# Mutating a helical minibinder against microsporidian NEP1

The surface covered by the binder was a hydrophobic patch of phenylalanines and leucines, bordered by loops bearing basic and polar side chains. It belonged to the ribosomal RNA small subunit methyltransferase NEP1 from Microsporidia. All structures here were predictions, and each verdict on binding came from evaluating those models, with nothing measured.

Target sequence: MDQIVFVICQASLTQNTCKHSKGPRSKRCFNCLFKPNSVSRDKKKSNYKSERTDITHQCLLTLLDSPLNKAGKLKVFIHTTQNALIEVNPATRIPRTLSRFNGLMSQLLSKLKIRAVTGEVLLKVIKNPVTNYLTPNAVRVELCQVGSKINKDELIKKMDRGYVFFVNAIPSGEDGTCEYAEIKMKVSDYGLSAALCCGKVCNIFEEILNIF

Starting binder, 74 residues: SEAERELRRLVLRYRDQFMASYEETGDVKRNLLAALNGLVQEALEKGIEDPDEITKAREAVHDEAFRKLDELEQ

Folding the sequences together gives this model.
Amino acid sequence: MDQIVFVICQASLTQNTCKHSKGPRSKRCFNCLFKPNSVSRDKKKSNYKSERTDITHQCLLTLLDSPLNKAGKLKVFIHTTQNALIEVNPATRIPRTLSRFNGLMSQLLSKLKIRAVTGEVLLKVIKNPVTNYLTPNAVRVELCQVGSKINKDELIKKMDRGYVFFVNAIPSGEDGTCEYAEIKMKVSDYGLSAALCCGKVCNIFEEILNIF
Amino acid sequence: SEAERELRRLVLRYRDQFMASYEETGDVKRNLLAALNGLVQEALEKGIEDPDEITKAREAVHDEAFRKLDELEQ
């Protein structure tokens, strides 16, 4: 296996696929279930963290635009807060704006599959657990602040096994729920965004694999 | 078909799961989304992969859940 795998965990994916703005009809609409929690964005603006679709969006942009991905060395899965598991085709072009990203994800969660014009499946809801899609031997790493400092020389020692990185797409200060990880690593002594952590890991493997 | 019969069984099971979870917390959206996602996962586990059939089943759970909630209002 030539791929580095990322699993974006605890992902909030929501979208606006219906025209109901408010009222009882929006509460009963099937498609409105996939909208962000808009429980009173004007009156009850709280720091309720379950609606941070921007974190997942930025992680995907960073990963899919990386040289590692363009070299065919990256595989991405998304595991949502509602237990949906999504397989991301490396060829997927993630919308550059959050609004269009949310629209794409709404379509995915409603239709369970998104195809390119050519017919190729780009995004697909698949069966849990994610470990069914990983080589049994891969080193399973959770990125978190309580982990050991990531070290290029240590990564090189196990390159023949391959790596899976679990990255929590949640606001800083929250632990992941990934019980599949064997070890924990941090990419900095500073608290960084999930996307920046993804980028730093990609850069390390780009250096290891001589991808520019 | 066997897939259609199995999906009908799943609709009733996940409607009932939603109702149980709703009675504990009172949260319609969170518990309904959990039930719908549970149905998708169990359908995939049982080899049912047609997205249109699975979505029809999800819509059926949604409709049944609100029918049951309306019964509680009375």
């Amino acid at each position: 296996m030539d791929q580095i795998v990322f699993v974006i965990c605890q992902a909030s994916l929501t979208q606006n696929t219906c025209k109901h703005s408010k009222g009882p009809r929006s509460k009963r609409c099937f498609n409105c279930l996939f909208k962000p929690n808009s429980v009173s964005r004007d009156k009850k603006k709280s720091n309720y963290k379950s609606e941070r679709t921007d974190i997942t969006h930025q992680c995907l942009l960073t990963l899919l635009d990386s040289p590692l991905n363009k070299a065919g060395k990256l595989k991405v899965f998304i595991h949502t807060t509602q237990n949906a598991l999504i397989e991301v085709n490396p060829a997927t072009r993630i919308p550059r704006t959050l609004s269009r990203f949310n629209g794409l994800m709404s379509q995915l969660l409603s239709k369970l599959k998104i195809r390119a014009v050519t017919g190729e499946v780009l995004l697909k809801v698949i069966k849990n657990p994610v470990t069914n899609y990983l080589t049994p031997n891969a080193v399973r790493v959770e990125l978190c602040q309580v982990g050991s400092k990531i070290n290029k020389d240590e990564l090189i020692k196990k390159m023949d096994r391959g790596y899976v990185f679990f990255v929590n797409a949640i606001p800083s200060g929250e632990d992941g729920t990934c019980e599949y990880a064997e070890i924990k690593m941090k990419v900095s002594d500073y608290g960084l965004s999930a996307a920046l952590c993804c980028g730093k890991v990609c850069n390390i493997f780009e250096e290891i694999l001589n991808i520019f | 078909s066997e897939a259609e019969r199995e999906l009908r069984r799943l609709v009733l099971r996940y409607r009932d799961q939603f109702m149980a979870s709703y009675e504990e917390t009172g949260d319609v959206k969170r518990n309904l989304l959990a039930a719908l996602n549970g149905l998708v996962q169990e359908a995939l586990e049982k080899g049912i992969e047609d997205p249109d059939e699975i979505t029809k089943a999800r819509e059926a759970v949604h409709d049944e859940a609100f029918r049951k909630l309306d019964e509680l209002e009375q």

Target F30, L33, F34, L109 and L112 formed the patch, with R28, Q82 and the I126–N128 loop around it. Along the binder's second helix, L32, L33, L36 and V40 covered the patch, N37 hydrogen-bonded to the backbone of target Q82, and Q41 and L44 met the I126–N128 loop. From the third helix, I54 and R58 reached target L112, while H62, F66 and D70 gathered around target R28.

Mutations are always in the binder. Each variant was compared with the baseline, the best design up to that point.

## 1. N37->H + V40->Y

This variant ranked lower than the starting design. In the second helix, N37 had bonded to the backbone of target Q82, and V40 had rested against target L112. The variant could not be placed reliably. A tyrosine may have been too large for the valine's space, but the two mutations could not be judged separately.

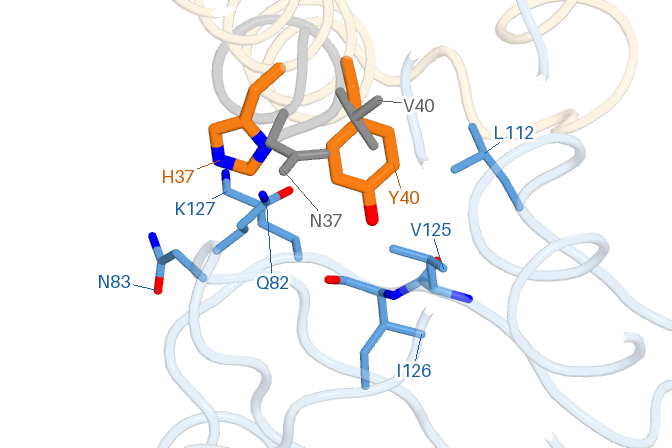
N37->H + V40->Y near target Q82, L112 and I126, with old side chains gray, new ones orange and target residues blue. These views use one predicted model apiece and draw its polar contacts as dashes; the text follows the consensus of the predictions, so the two can differ.

## 2. L44->K + E59->T

The pair was predicted to be harmful. L44 had lain against target I126 and K127, and E59 against target F30; the variant had no dependable binding mode. Placing a lysine beside target K127 while removing a negative charge plausibly suited this basic surface poorly.

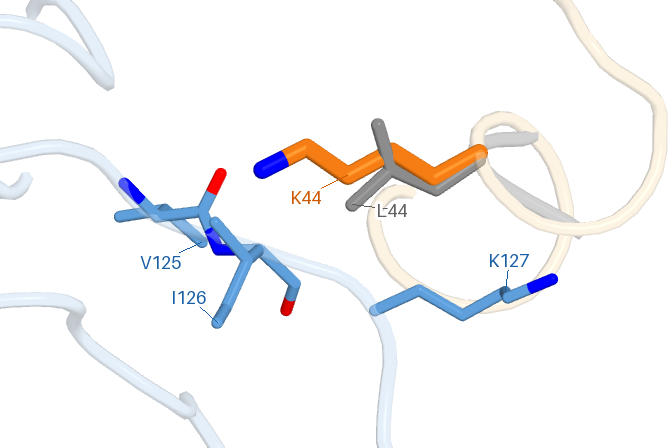
L44->K beside target V125, I126 and K127, with the variant laid onto the earlier design's pose.

## 3. K29->T + N37->F

This variant ranked far higher and became the baseline. Position 37 gave up its hydrogen bond to target Q82, but the phenyl ring contacted target F34, Q82, A84 and L109, apparently filling a largely nonpolar pocket. K29 had leaned on target L33, whereas T29 only grazed it and its neighbours. Elsewhere, binder R58 gained target F34 while losing S110 and L112, and binder F66 and L69 reached target R25. The ring looked the likelier cause, although both mutations came together.

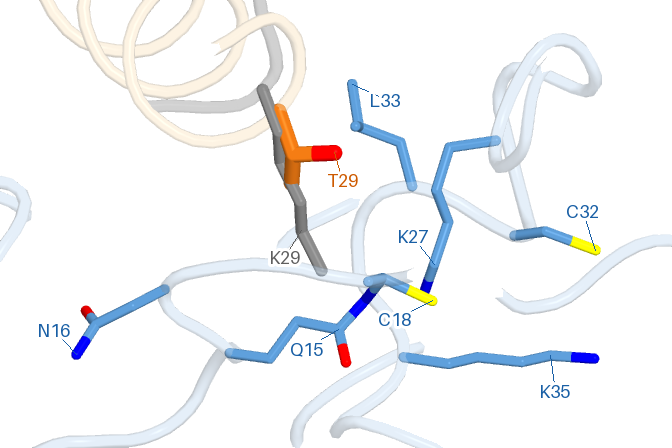
K29->T among target Q15, N16, K27 and L33.

## 4. D27->E + Q41->H

The result was a poorer predicted binder. Binder position 27, in a loop, made no lasting contact with either side chain. Q41 had hydrogen-bonded to the backbone of target I126 and to N128, while H41 merely brushed N83 and N128. Binder F66 and L69 also lost target R25. Glutamine's flexible amide probably reached the loop in a way the rigid imidazole could not.

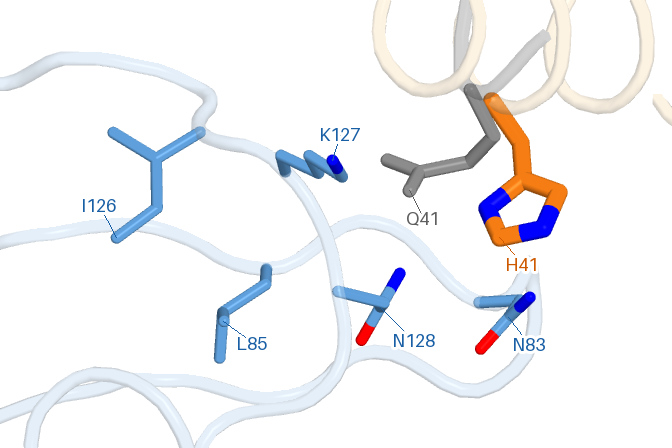
Q41->H near target N83, I126 and N128.

## 5. L36->F + Q41->T

This combination was predicted to be strongly deleterious. L36 had sat against target F30, Q41 had bonded to the I126–N128 loop, and the model found no convincing placement without them. Threonine was probably too short for those bonds, and phenylalanine may have crowded target F30. Either could have been responsible.

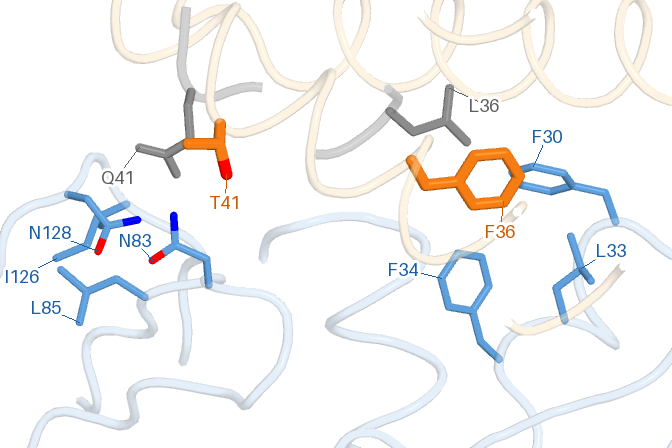
L36->F + Q41->T near target F30, F34, I126 and N128.

## 6. L44->A + E73->R

This variant was expected to be a much weaker binder. Its position on the target was uncertain. Alanine removed most of the side chain that had covered target I126 and K127, while arginine replaced the salt bridge between binder E73 and target R25 with a likely repulsion. Their separate costs were unknown.

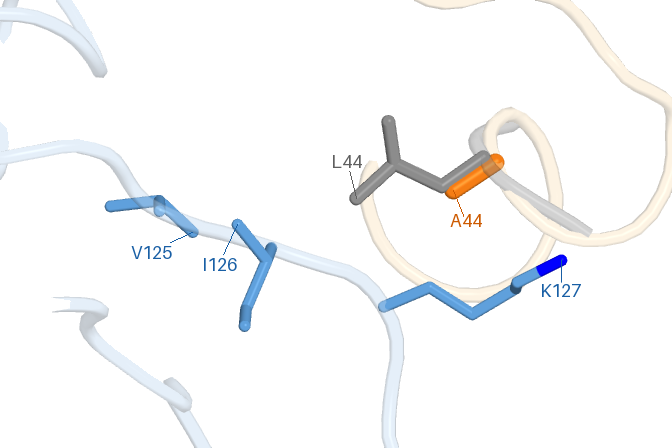
L44->A beside target V125, I126 and K127, with the variant laid onto the earlier design's pose.

## 7. L44->V + L69->Y

These mutations ranked far lower than the baseline. L44 had contacted target I126 and K127, and L69, in the third helix, target R25. No trustworthy complex emerged. Valine is hydrophobic but shorter than leucine and less comfortable in a helix, so it may have fallen short of the loop; the tyrosine could also have contributed.

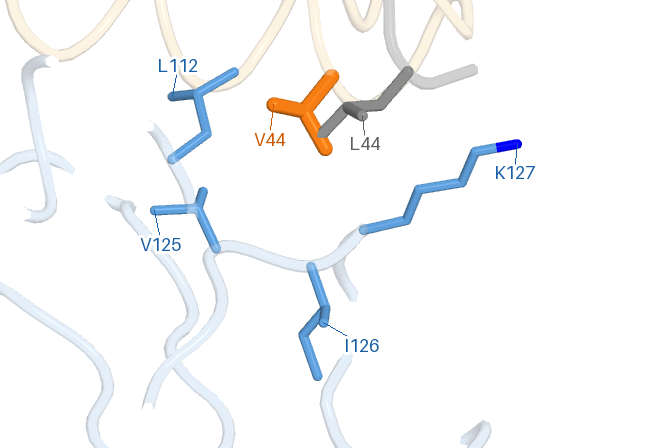
L44->V near target L112, I126 and K127.

## 8. F37->V

On its own, this mutation was predicted to be harmful. Valine kept target Q82 and A84 but no longer reached F34 or L109. Binder R58 shifted from target F34 back to S110 and L112, and binder Q41 and F66 lost some packing. The comparison supported a role for the large ring in spanning the pocket.

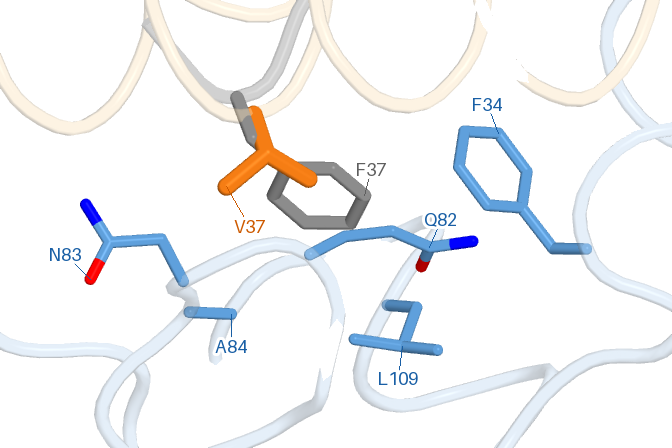
F37->V among target F34, Q82, A84 and L109.

## 9. P51->A

The change was predicted to be neutral, and the baseline stayed. In the third helix, both proline and alanine only skimmed the target around K111. Binder T29 gained target N16, while binder Q41 lost its bond to target I126 and binder L69 left target R25, with no evident net effect.

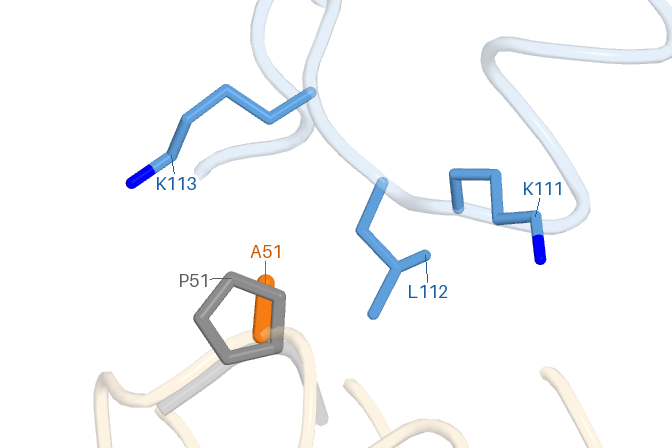
P51->A beside target K111, L112 and K113.

## 10. R58->M

Methionine gave a much better predicted binder, which became the baseline. R58 had lain across target F30 and F34 and hydrogen-bonded to the backbone of L109. M58 lost that bond, kept both rings and added target L112. Binder T55 also settled against target K111 and L112, though binder F37 lost target Q82, and F66 and L69 lost target R25. A flexible, uncharged side chain probably fitted this greasy patch without the cost of partly burying a charge.

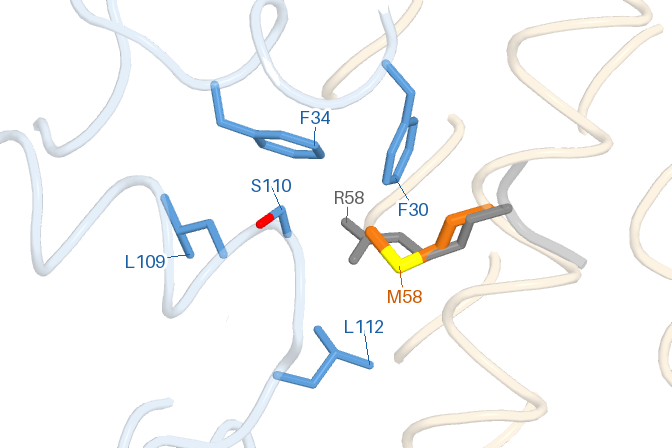
R58->M among target F30, F34, L109 and L112.

## 11. F37->L

Leucine here was predicted to be very harmful. F37 had contacted target F34, A84 and L109, whereas L37 reached only Q82, and binder Q41 packed less well against target N128. As with valine, hydrophobicity alone seemed insufficient; the pocket apparently favored the reach and flat shape of the ring.

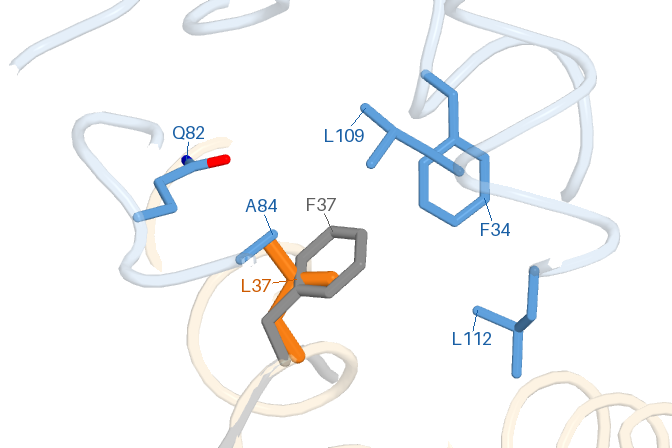
F37->L among target F34, Q82, A84 and L109.

## 12. L44->R

This variant ranked far lower. With the leucine against target I126 and K127 replaced, the complex could not be modelled with confidence. Here position 44 changed alone, so the loss could be assigned to it. A long, charged side chain was probably a poor partner for an isoleucine and a lysine.

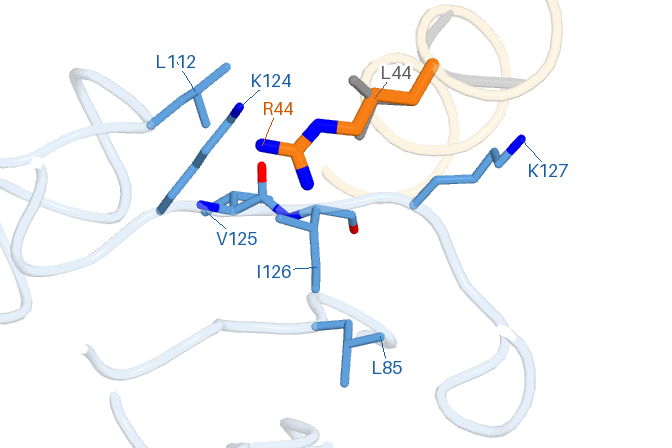
L44->R near target L112, I126 and K127, with the variant laid onto the earlier design's pose.

## 13. P51->A + T55->S

The pair was predicted to be beneficial and was carried forward. A51 rested against target K113, which proline had only grazed. S55 exchanged threonine's packing against target K111 and L112 for a hydrogen bond to the backbone of S110, while binder Q41 lost its bond to target I126. P51->A alone had been neutral, which hinted at the serine, but that was on an earlier baseline and the two may have cooperated.

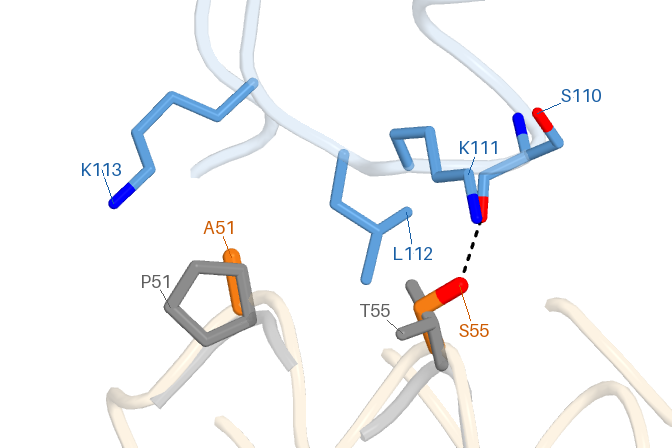
P51->A + T55->S beside target S110, K111, L112 and K113.

## 14. L44->W

Tryptophan was expected to make a much weaker binder. It kept target I126 and K127 and added V125, while neighbouring binder E45 lost target K127. The contacts did not readily explain so large a drop. Since smaller and charged replacements had also fared badly, some with a second mutation, the site probably called for leucine's particular size and shape.

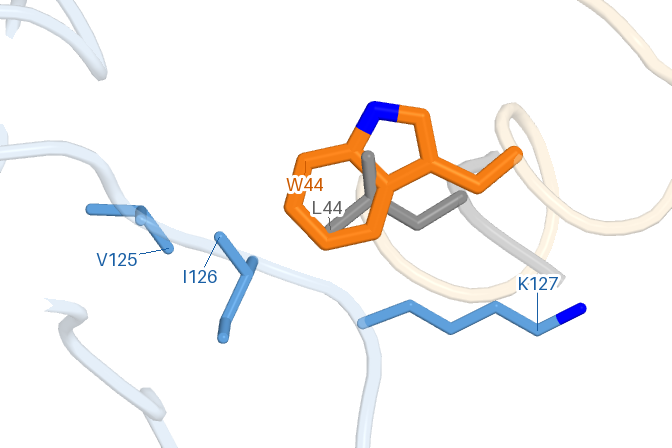
L44->W beside target V125, I126 and K127.

## 15. E73->Q

This mutation was predicted to be harmless, and the baseline was unchanged. E73, at the end of the third helix, no longer held its earlier salt bridge to target R25, and glutamine made no persistent contact either. Removing the charge apparently had little to disturb.

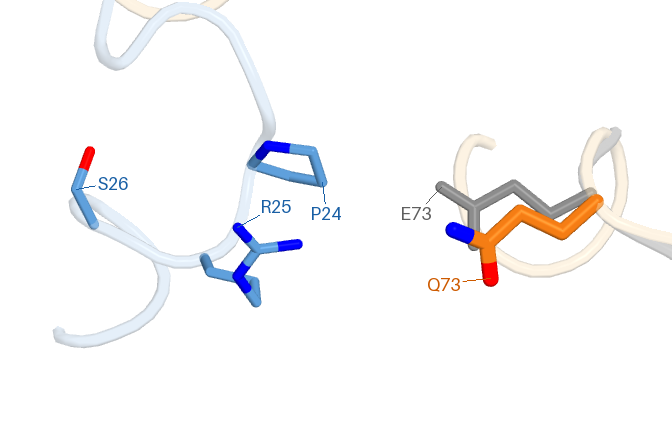
E73->Q near target P24, R25 and S26.

## 16. R30->V

The variant ranked level with the baseline and was not kept. Binder R30, in the second helix, had only brushed target N16 and Q82. Valine sat against N16, and binder H62 gained a hydrogen bond to the backbone of target K27, but these additions at the rim brought no predicted benefit.

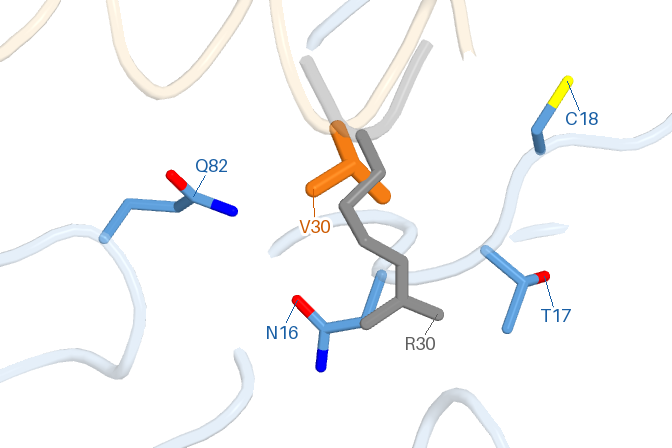
R30->V near target N16, T17 and Q82.

## The final design and what the target favored

The best design was variant 13, carrying K29->T + N37->F + P51->A + T55->S + R58->M. It ranked far higher than the start, with a confidently predicted interface.

Final binder: SEAERELRRLVLRYRDQFMASYEETGDVTRNLLAALFGLVQEALEKGIEDADEISKAMEAVHDEAFRKLDELEQ

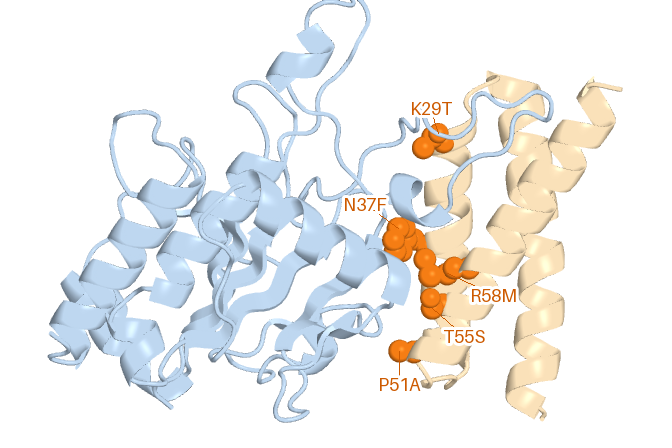
The final complex, with the target pale blue, the binder pale orange and side chains that differ from the start as orange spheres.

The predictions favored a well-fitted nonpolar core: phenylalanine at binder 37, spanning target F34, A84 and L109; methionine at 58, over target F30, F34 and L112; and leucine at 44, against target I126 and K127. Binder L32, L33, L36, V40 and I54 completed this core, and H62 and F66 held the edge at target R28, although none was tested alone.

At the border, the models preferred glutamine at binder 41, bonding to target N128, and the small pair A51 and S55, beside target K113 and S110. These preferences rested on double mutations. Binder positions 30 and 73 tolerated the single changes tried.

The predictions argued against smaller aliphatic side chains at binder 37, arginine at 58, and arginine or tryptophan at 44, where lysine, alanine and valine also appeared only in losing variants. Matching the shape of each hydrophobic site seemed to matter more than adding bulk or collecting contacts at the rim.